Biochemist: The target is a MIP18 family-like domain-containing protein from Hyphomicrobiales.

Target sequence: MFPMPAHKISRSAILAALRDIEDPELGTDIVELGLIYAVGISEDGAVRIEMTTTTRFCPVSAFIAEAVKVRTDAVDGVSATIVEMVYDPAWSPEMMGRLPRE

Starting minibinder: GIDFEAEIREVRRDFRIAMRENDRELLIEILETIIELIRLARDNPEIRRQLQRLFRRVIRFYLAN

Predicted complex (target, then binder):
């Protein structure tokens, strides 16, 4: 089956799906915390997500990243998801509420 | 060591001030304080949950204003 055109994939649907994921230490969703730095959608339906954790050495980062991948993969039209952990800039509370860049 | 009840009372007082004045810098300082307290309360689930609830209240005000 051919991948769906990227114009059908909704950035807002991706963000809504990710709001179900909470940071287990803070108990607040990762989108509100500003942990999602970028959401890029390719024309072939591939989604690239840049995200961080509240600390550099978060022991649960792999579980959070996997949850992000699983939830994004489930969004209509998404053919594949790559989640990249990034730590520059370092997260700070001032990032709360910021929308991810493209 | 840490008197969490006293720290929570102080955070709640600061939050009331920050809400009244819509002091966004104080809200950030409050959020930072709560995060630190949550980390210090790792071995006290009841206190940690109380702090997480307070964190949610502060962040929701911050995002709404």
């Amino acid at each position: 089956m051919f991948p769906m055109p990227a114009h059908k994939i909704s950035r807002s649907a991706i963000l809504a799906a990710l709001r179900d994921i909470e940071d287990p230490e803070l108990g607040t969703d990762i989108v509100e915390l500003g942990l999602i730095y970028a959401v890029g959608i390719s024309e072939d339906g591939a989604v690239r997500i840049e995200m961080t954790t509240t600390t550099r050495f978060c022991p649960v980062s792999a579980f959070i990243a996997e949850a992000v991948k699983v939830r994004t993969d489930a969004v209509d039209g998404v053919s594949a998801t790559i989640v990249e952990m990034v730590y520059d800039p370092a997260w700070s509370p001032e990032m709360m509420g910021r929308l991810p860049r493209e | 060591g840490i008197d969490f009840e006293a720290e929570i009372r102080e955070v709640r007082r600061d939050f009331r001030i920050a809400m009244r004045e819509n002091d966004r810098e104080l809200l950030i300082e409050i959020l930072e304080t709560i995060i630190e307290l949550i980390r210090l309360a790792r071995d006290n689930p009841e206190i940690r949950r109380q702090l997480q609830r307070l964190f949610r209240r502060v962040i929701r005000f911050y995002l709404a204003n």

All the structures and binding effects here are computed, and none is measured. How does the first candidate, Q52V, fare?

Structural biologist: It ranks lower than the starting design. Q52, on the binder's third helix, hydrogen-bonds to the backbone of target E25 and rests against target L26. Valine's side chain cannot make that bond, which may be why the candidate has no reliable placement on the target.

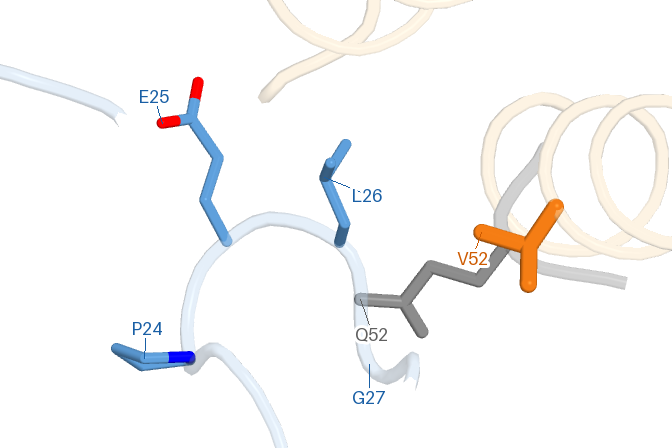
Q52V beside target P24, E25, L26 and G27, with the old side chain gray, the new one orange and target residues blue. In every panel, a dashed line is a polar contact in that particular model; the text follows the consensus of the predictions, so the two can differ.

Biochemist: What about R56M, a turn further along?

Structural biologist: That is predicted to be deleterious. R56 forms a salt bridge with target E22 and a hydrogen bond to the backbone of target G27. Methionine is long but has neither the charge nor the donor groups, and its bound position is uncertain.

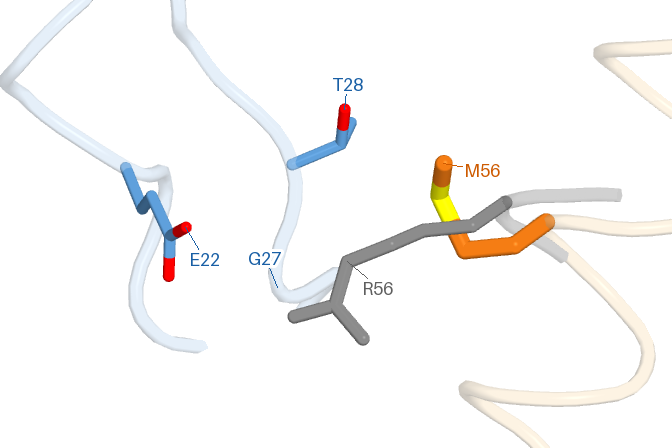
R56M with target E22, G27 and T28.

Biochemist: And E32M, on the binder's second helix?

Structural biologist: Computed binding goes down. Binder E32 lies against target P93, while the methionine version finds no convincing fit. Methionine could in principle cover a proline too, so this contact doesn't explain the loss.

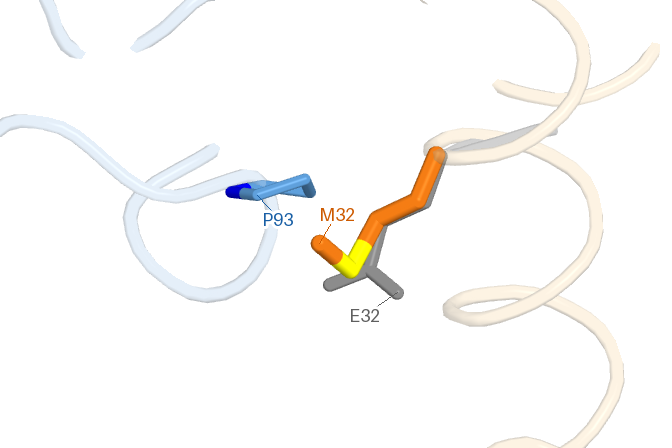
Binder substitution E32M next to target P93.

Biochemist: What does L31E do next door?

Structural biologist: It is predicted to be neutral, so the starting design remains the running best. Leucine and glutamate both only graze target P93 and M96, which suggests that the leucine contributes little here.

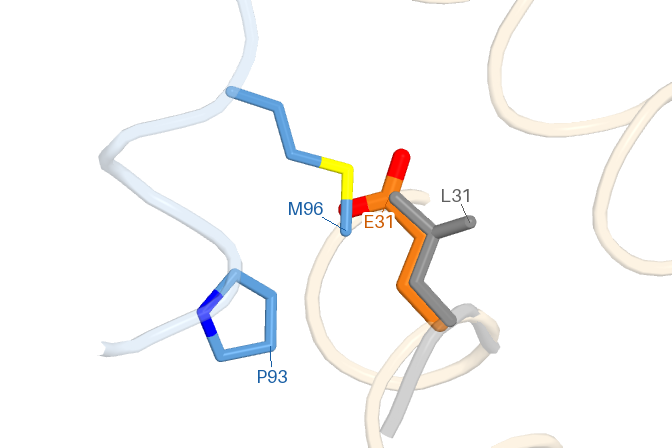
L31E near target P93 and M96.

Biochemist: Back at position 56, how does R56S compare?

Structural biologist: It is expected to reduce affinity, and no clear binding mode emerges. Serine is polar, but it is uncharged and probably too short to replace arginine's links to target E22 and G27.

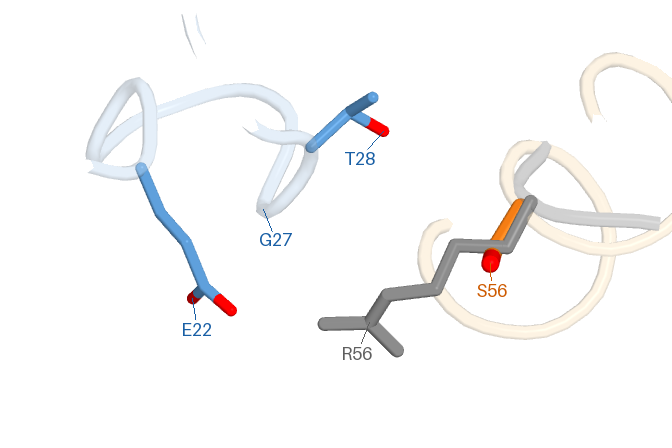
R56S alongside target E22, G27 and T28.

Biochemist: What happens with I38K?

Structural biologist: The candidate ranks lower. I38, on the second helix, sits against target E25. A lysine might seem a good partner for that glutamate, but there is no dependable complex to show such a pair. Isoleucine's compact nonpolar shape may suit the spot better.

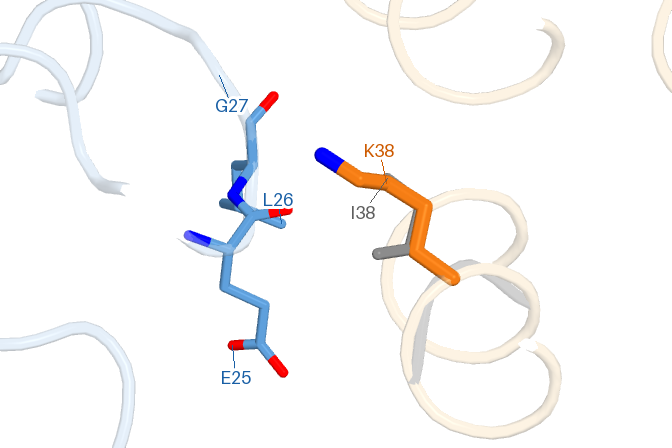
I38K laid onto the earlier design's pose, with target E25, L26 and G27.

Biochemist: How about L63I, near the end of the third helix?

Structural biologist: It is predicted to be beneficial and becomes the running best. Leucine contacts target E32 and M96; isoleucine keeps both and adds target G97. The two are similarly hydrophobic, so the gain probably comes from shape, with branching nearer the backbone fitting this patch more closely.

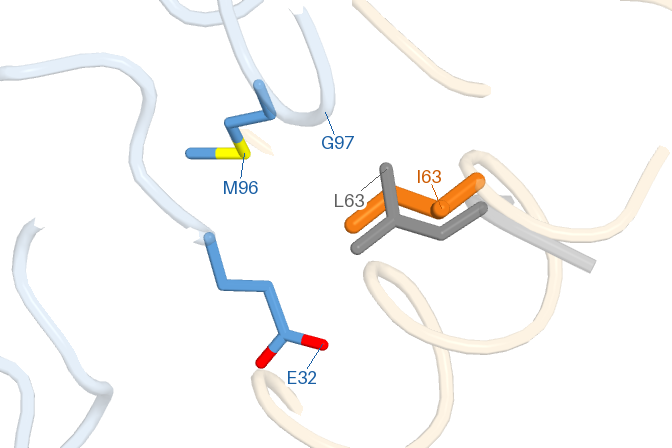
L63I with target E32, M96 and G97.

Biochemist: With I63 in place, what does Q52T do?

Structural biologist: Computed binding falls sharply. Glutamine still bonds to the backbone of target E25 and touches target L26, whereas threonine leaves the binder without a settled position. Its hydroxyl can form hydrogen bonds, but it likely lacks the reach.

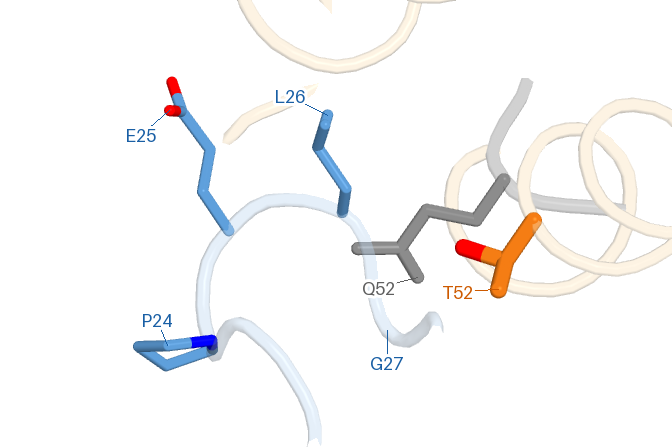
Q52T beside target P24, E25, L26 and G27.

Biochemist: And R56K?

Structural biologist: It ranks about level, so arginine stays. In the running best, R56 only brushes target G27, and lysine hydrogen-bonds to that residue's backbone. Taken with methionine and serine, this suggests that the position favors a long, positively charged donor, and that either basic residue will do.

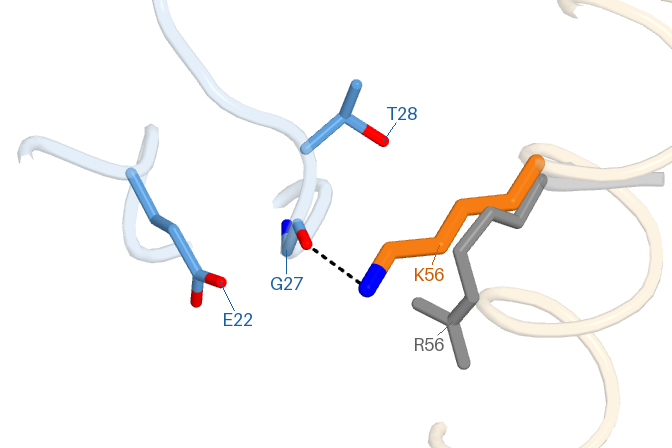
R56K near target E22, G27 and T28.

Biochemist: What is the prediction for Q52Y?

Structural biologist: It is expected to hurt badly, and the bound arrangement is unresolved. Tyrosine has length, but its rigid ring probably cannot reproduce glutamine's bond to the backbone of target E25 while fitting beside target L26. Valine, threonine and tyrosine together point to a need for glutamine's particular geometry.

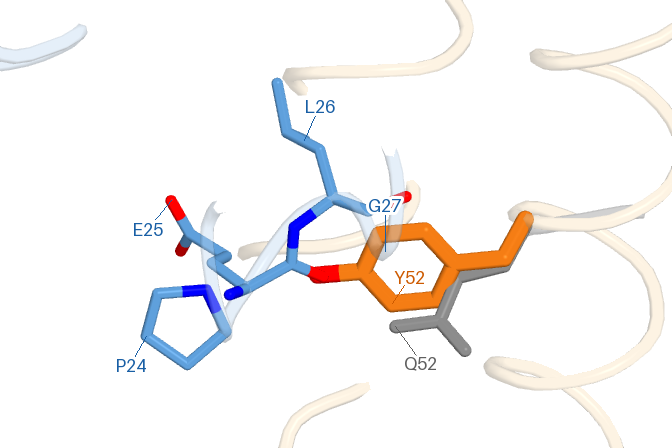
Q52Y overlaid on the earlier design's pose, with target P24, E25, L26 and G27.

Biochemist: How does the binder take E32P?

Structural biologist: That is predicted to be strongly deleterious. The glutamate leans on target P93, and with proline there is no trustworthy fit. Proline lacks the backbone NH used in helical hydrogen bonding, so it may distort the second helix, on top of any cost of losing glutamate.

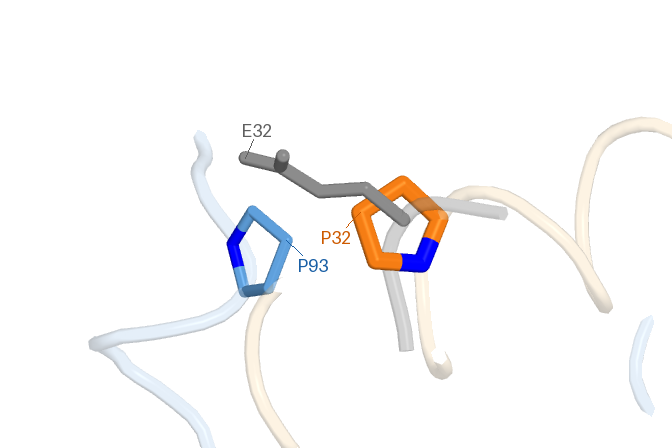
Binder substitution E32P beside target P93.

Biochemist: What about F55E, on the third helix?

Structural biologist: It ranks far lower. The phenylalanine ring nestles against target L26, L33 and M96, a hydrophobic cluster. The glutamate version cannot be placed with confidence, plausibly because it gives up that packing and would have to bury a charge among nonpolar side chains.

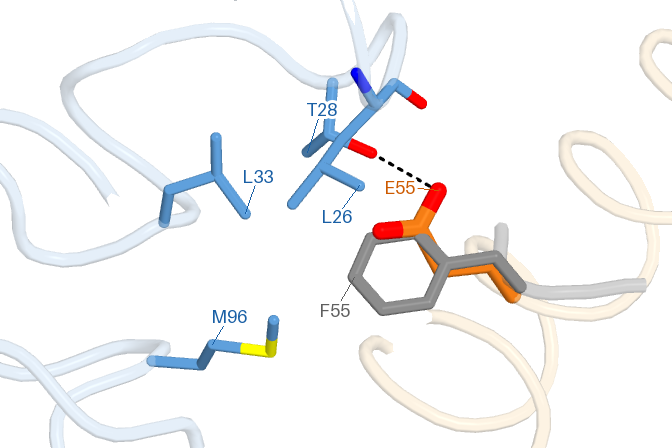
F55E with target L26, T28, L33 and M96.

Biochemist: And I59K, one turn along?

Structural biologist: It is expected to enhance affinity greatly, and it joins I63 in the running best. Isoleucine touches target T28 and M96. Lysine keeps both contacts and also reaches target E32, forming a salt bridge. Its carbon chain seems to do isoleucine's job while its tip pairs with the acid. Elsewhere, binder L31 now meets target P93, and binder Y62 meets target E94.

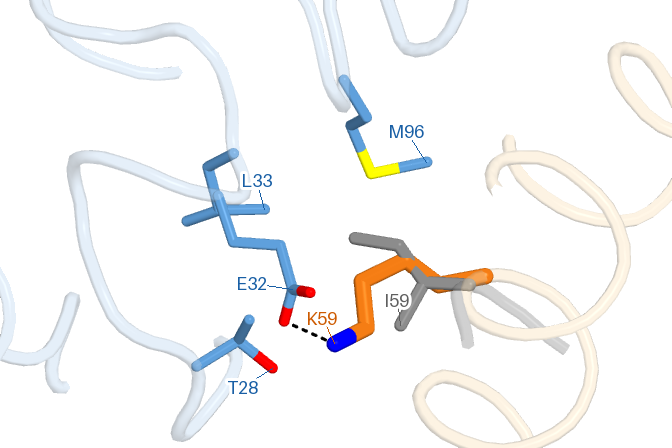
I59K among target T28, E32, L33 and M96.

Biochemist: What if that charge is reversed, with K59E?

Structural biologist: Computed binding drops steeply, so lysine stays. Glutamate still touches target M96, but it loses target T28 and puts a negative charge near target E32 in place of the salt bridge. Binder Y62 also parts from target E94. This supports charge pairing as a main reason for lysine's advantage.

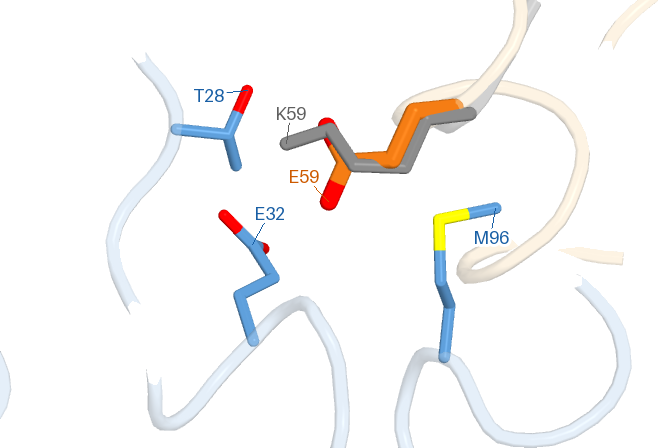
K59E with target T28, E32 and M96.

Biochemist: On the second helix, what does I28V change?

Structural biologist: Predicted affinity is essentially unchanged, and I28 is retained. Isoleucine spans target P93 and E94, while valine, one carbon smaller, reaches only E94. That particular contact with the proline appears dispensable.

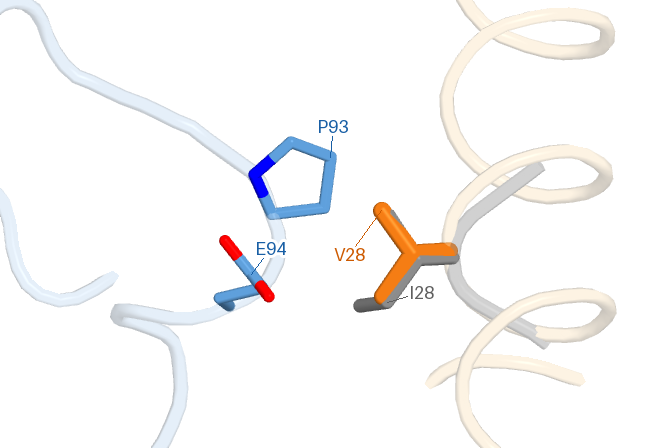
I28V next to target P93 and E94.

Biochemist: How does R39Y fare?

Structural biologist: It is expected to hurt. R39, on the second helix, lies along target E25 and forms a salt bridge with it. Tyrosine makes no consistent contact with the target, and losing the charge pair is the likely cost.

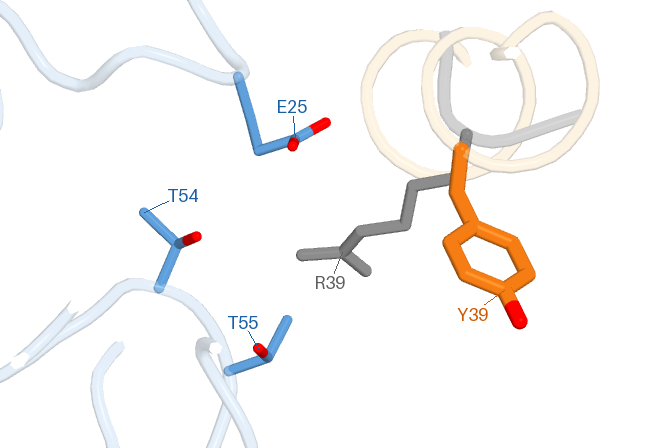
R39Y near target E25, T54 and T55.

Biochemist: What about L31A?

Structural biologist: Computed binding goes up, and the substitution is carried forward. Leucine at this stage contacts target P93 and M96, while alanine keeps only P93. On the third helix, binder F55 and R56 gain contact with target T28, and binder K59 switches from resting against T28 to hydrogen-bonding with it. The small side chain may let the binder settle more snugly, which would fit with the larger glutamate bringing no gain earlier.

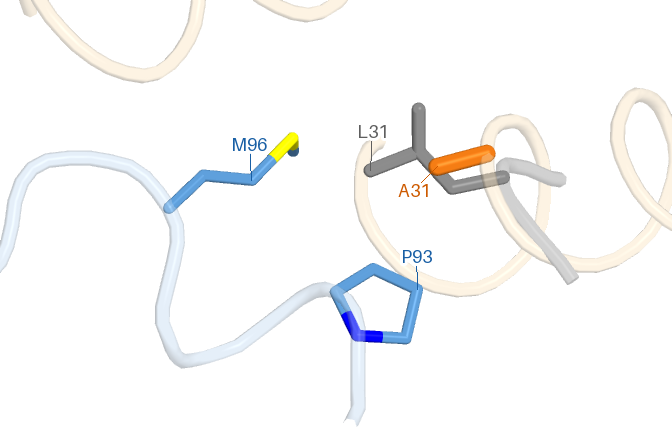
L31A beside target P93 and M96.

Biochemist: And E32F in the binder?

Structural biologist: It is predicted to be neutral, so glutamate stays. Phenylalanine lies against target P93 as glutamate does, so the negative charge seems unnecessary in this design. The contacts don't say why methionine ranks lower, though that comparison involves the starting design.

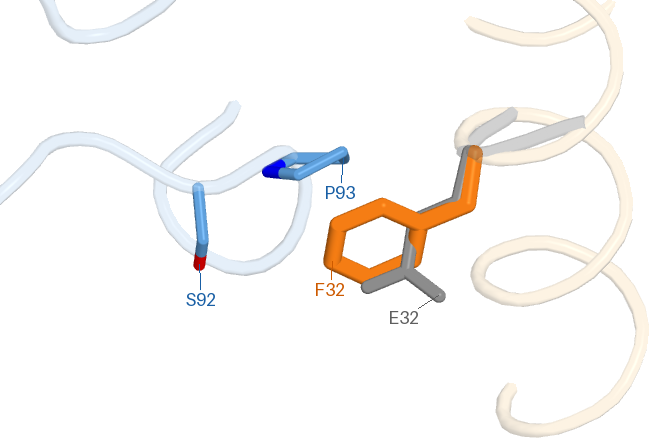
Binder substitution E32F with target S92 and P93.

Biochemist: What does I63Q do?

Structural biologist: It is expected to reduce affinity substantially. Isoleucine fits against target E32, M96 and G97, whereas glutamine only skims them. Binder K59 also loses its hydrogen bond to target T28 and returns to simple packing. A flexible polar side chain appears to be a poor substitute for a branched hydrophobic one here.

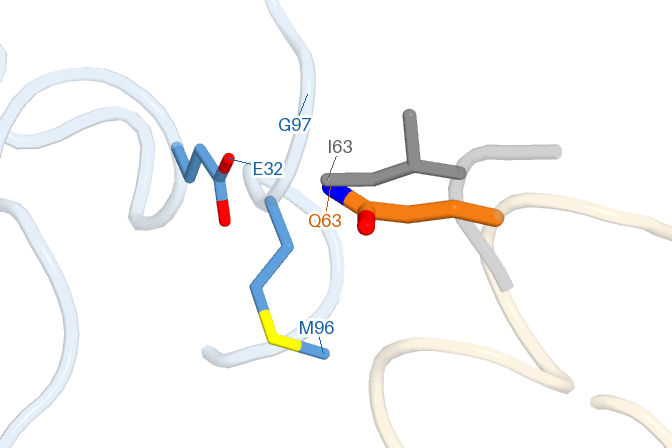
I63Q alongside target E32, M96 and G97.

Biochemist: Which design ranks highest overall?

Structural biologist: The one carrying L31A, I59K and L63I. It ranks far higher than the start, and its interface is predicted with confidence.

Final sequence: GIDFEAEIREVRRDFRIAMRENDRELLIEIAETIIELIRLARDNPEIRRQLQRLFRRVKRFYIAN

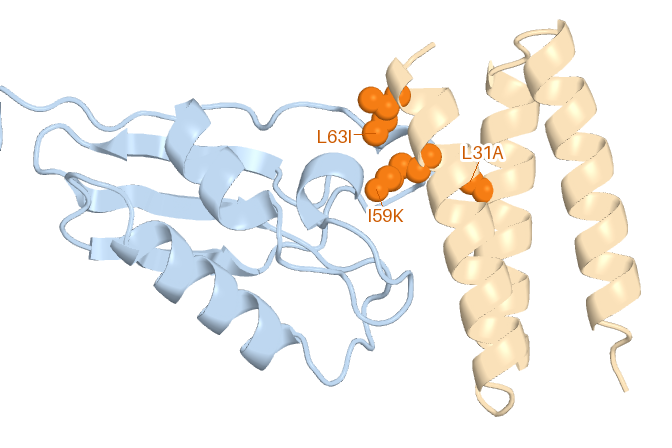
The whole final complex, with the target pale blue, the binder pale orange and the side chains that differ from the start as orange spheres.

Biochemist: So what does this target want from a binder?

Structural biologist: The predictions favor a hydrophobic center flanked by positive charges, presented on two helices. In the center, the ring of binder F55 covers target L26, T28, L33 and M96, and the branched binder I63 fits by target M96 and G97. Binder I35 contacts target L26 and W91, though no candidate tests it.

Around that center, they favor binder K59 pairing with target E32, binder R39 pairing with target E25, and arginine or lysine at 56 reaching the backbone of target G27. Position 52 does best with glutamine, which bonds to the backbone of target E25. The side facing target P93 is more forgiving: alanine is preferred at binder position 31, isoleucine or valine serves at 28, and glutamate or phenylalanine at 32.

The things to avoid in the binder are an acid at 55 or 59, an uncharged replacement at 39 or 56, a short branched or aromatic residue at 52, glutamine at 63, lysine at 38, and methionine or especially proline at 32. As the lysines at 38 and 59 suggest, a nearby acid is not enough for a positive charge to help. The predicted gain comes where the side chain reaches its partner and also preserves the existing packing.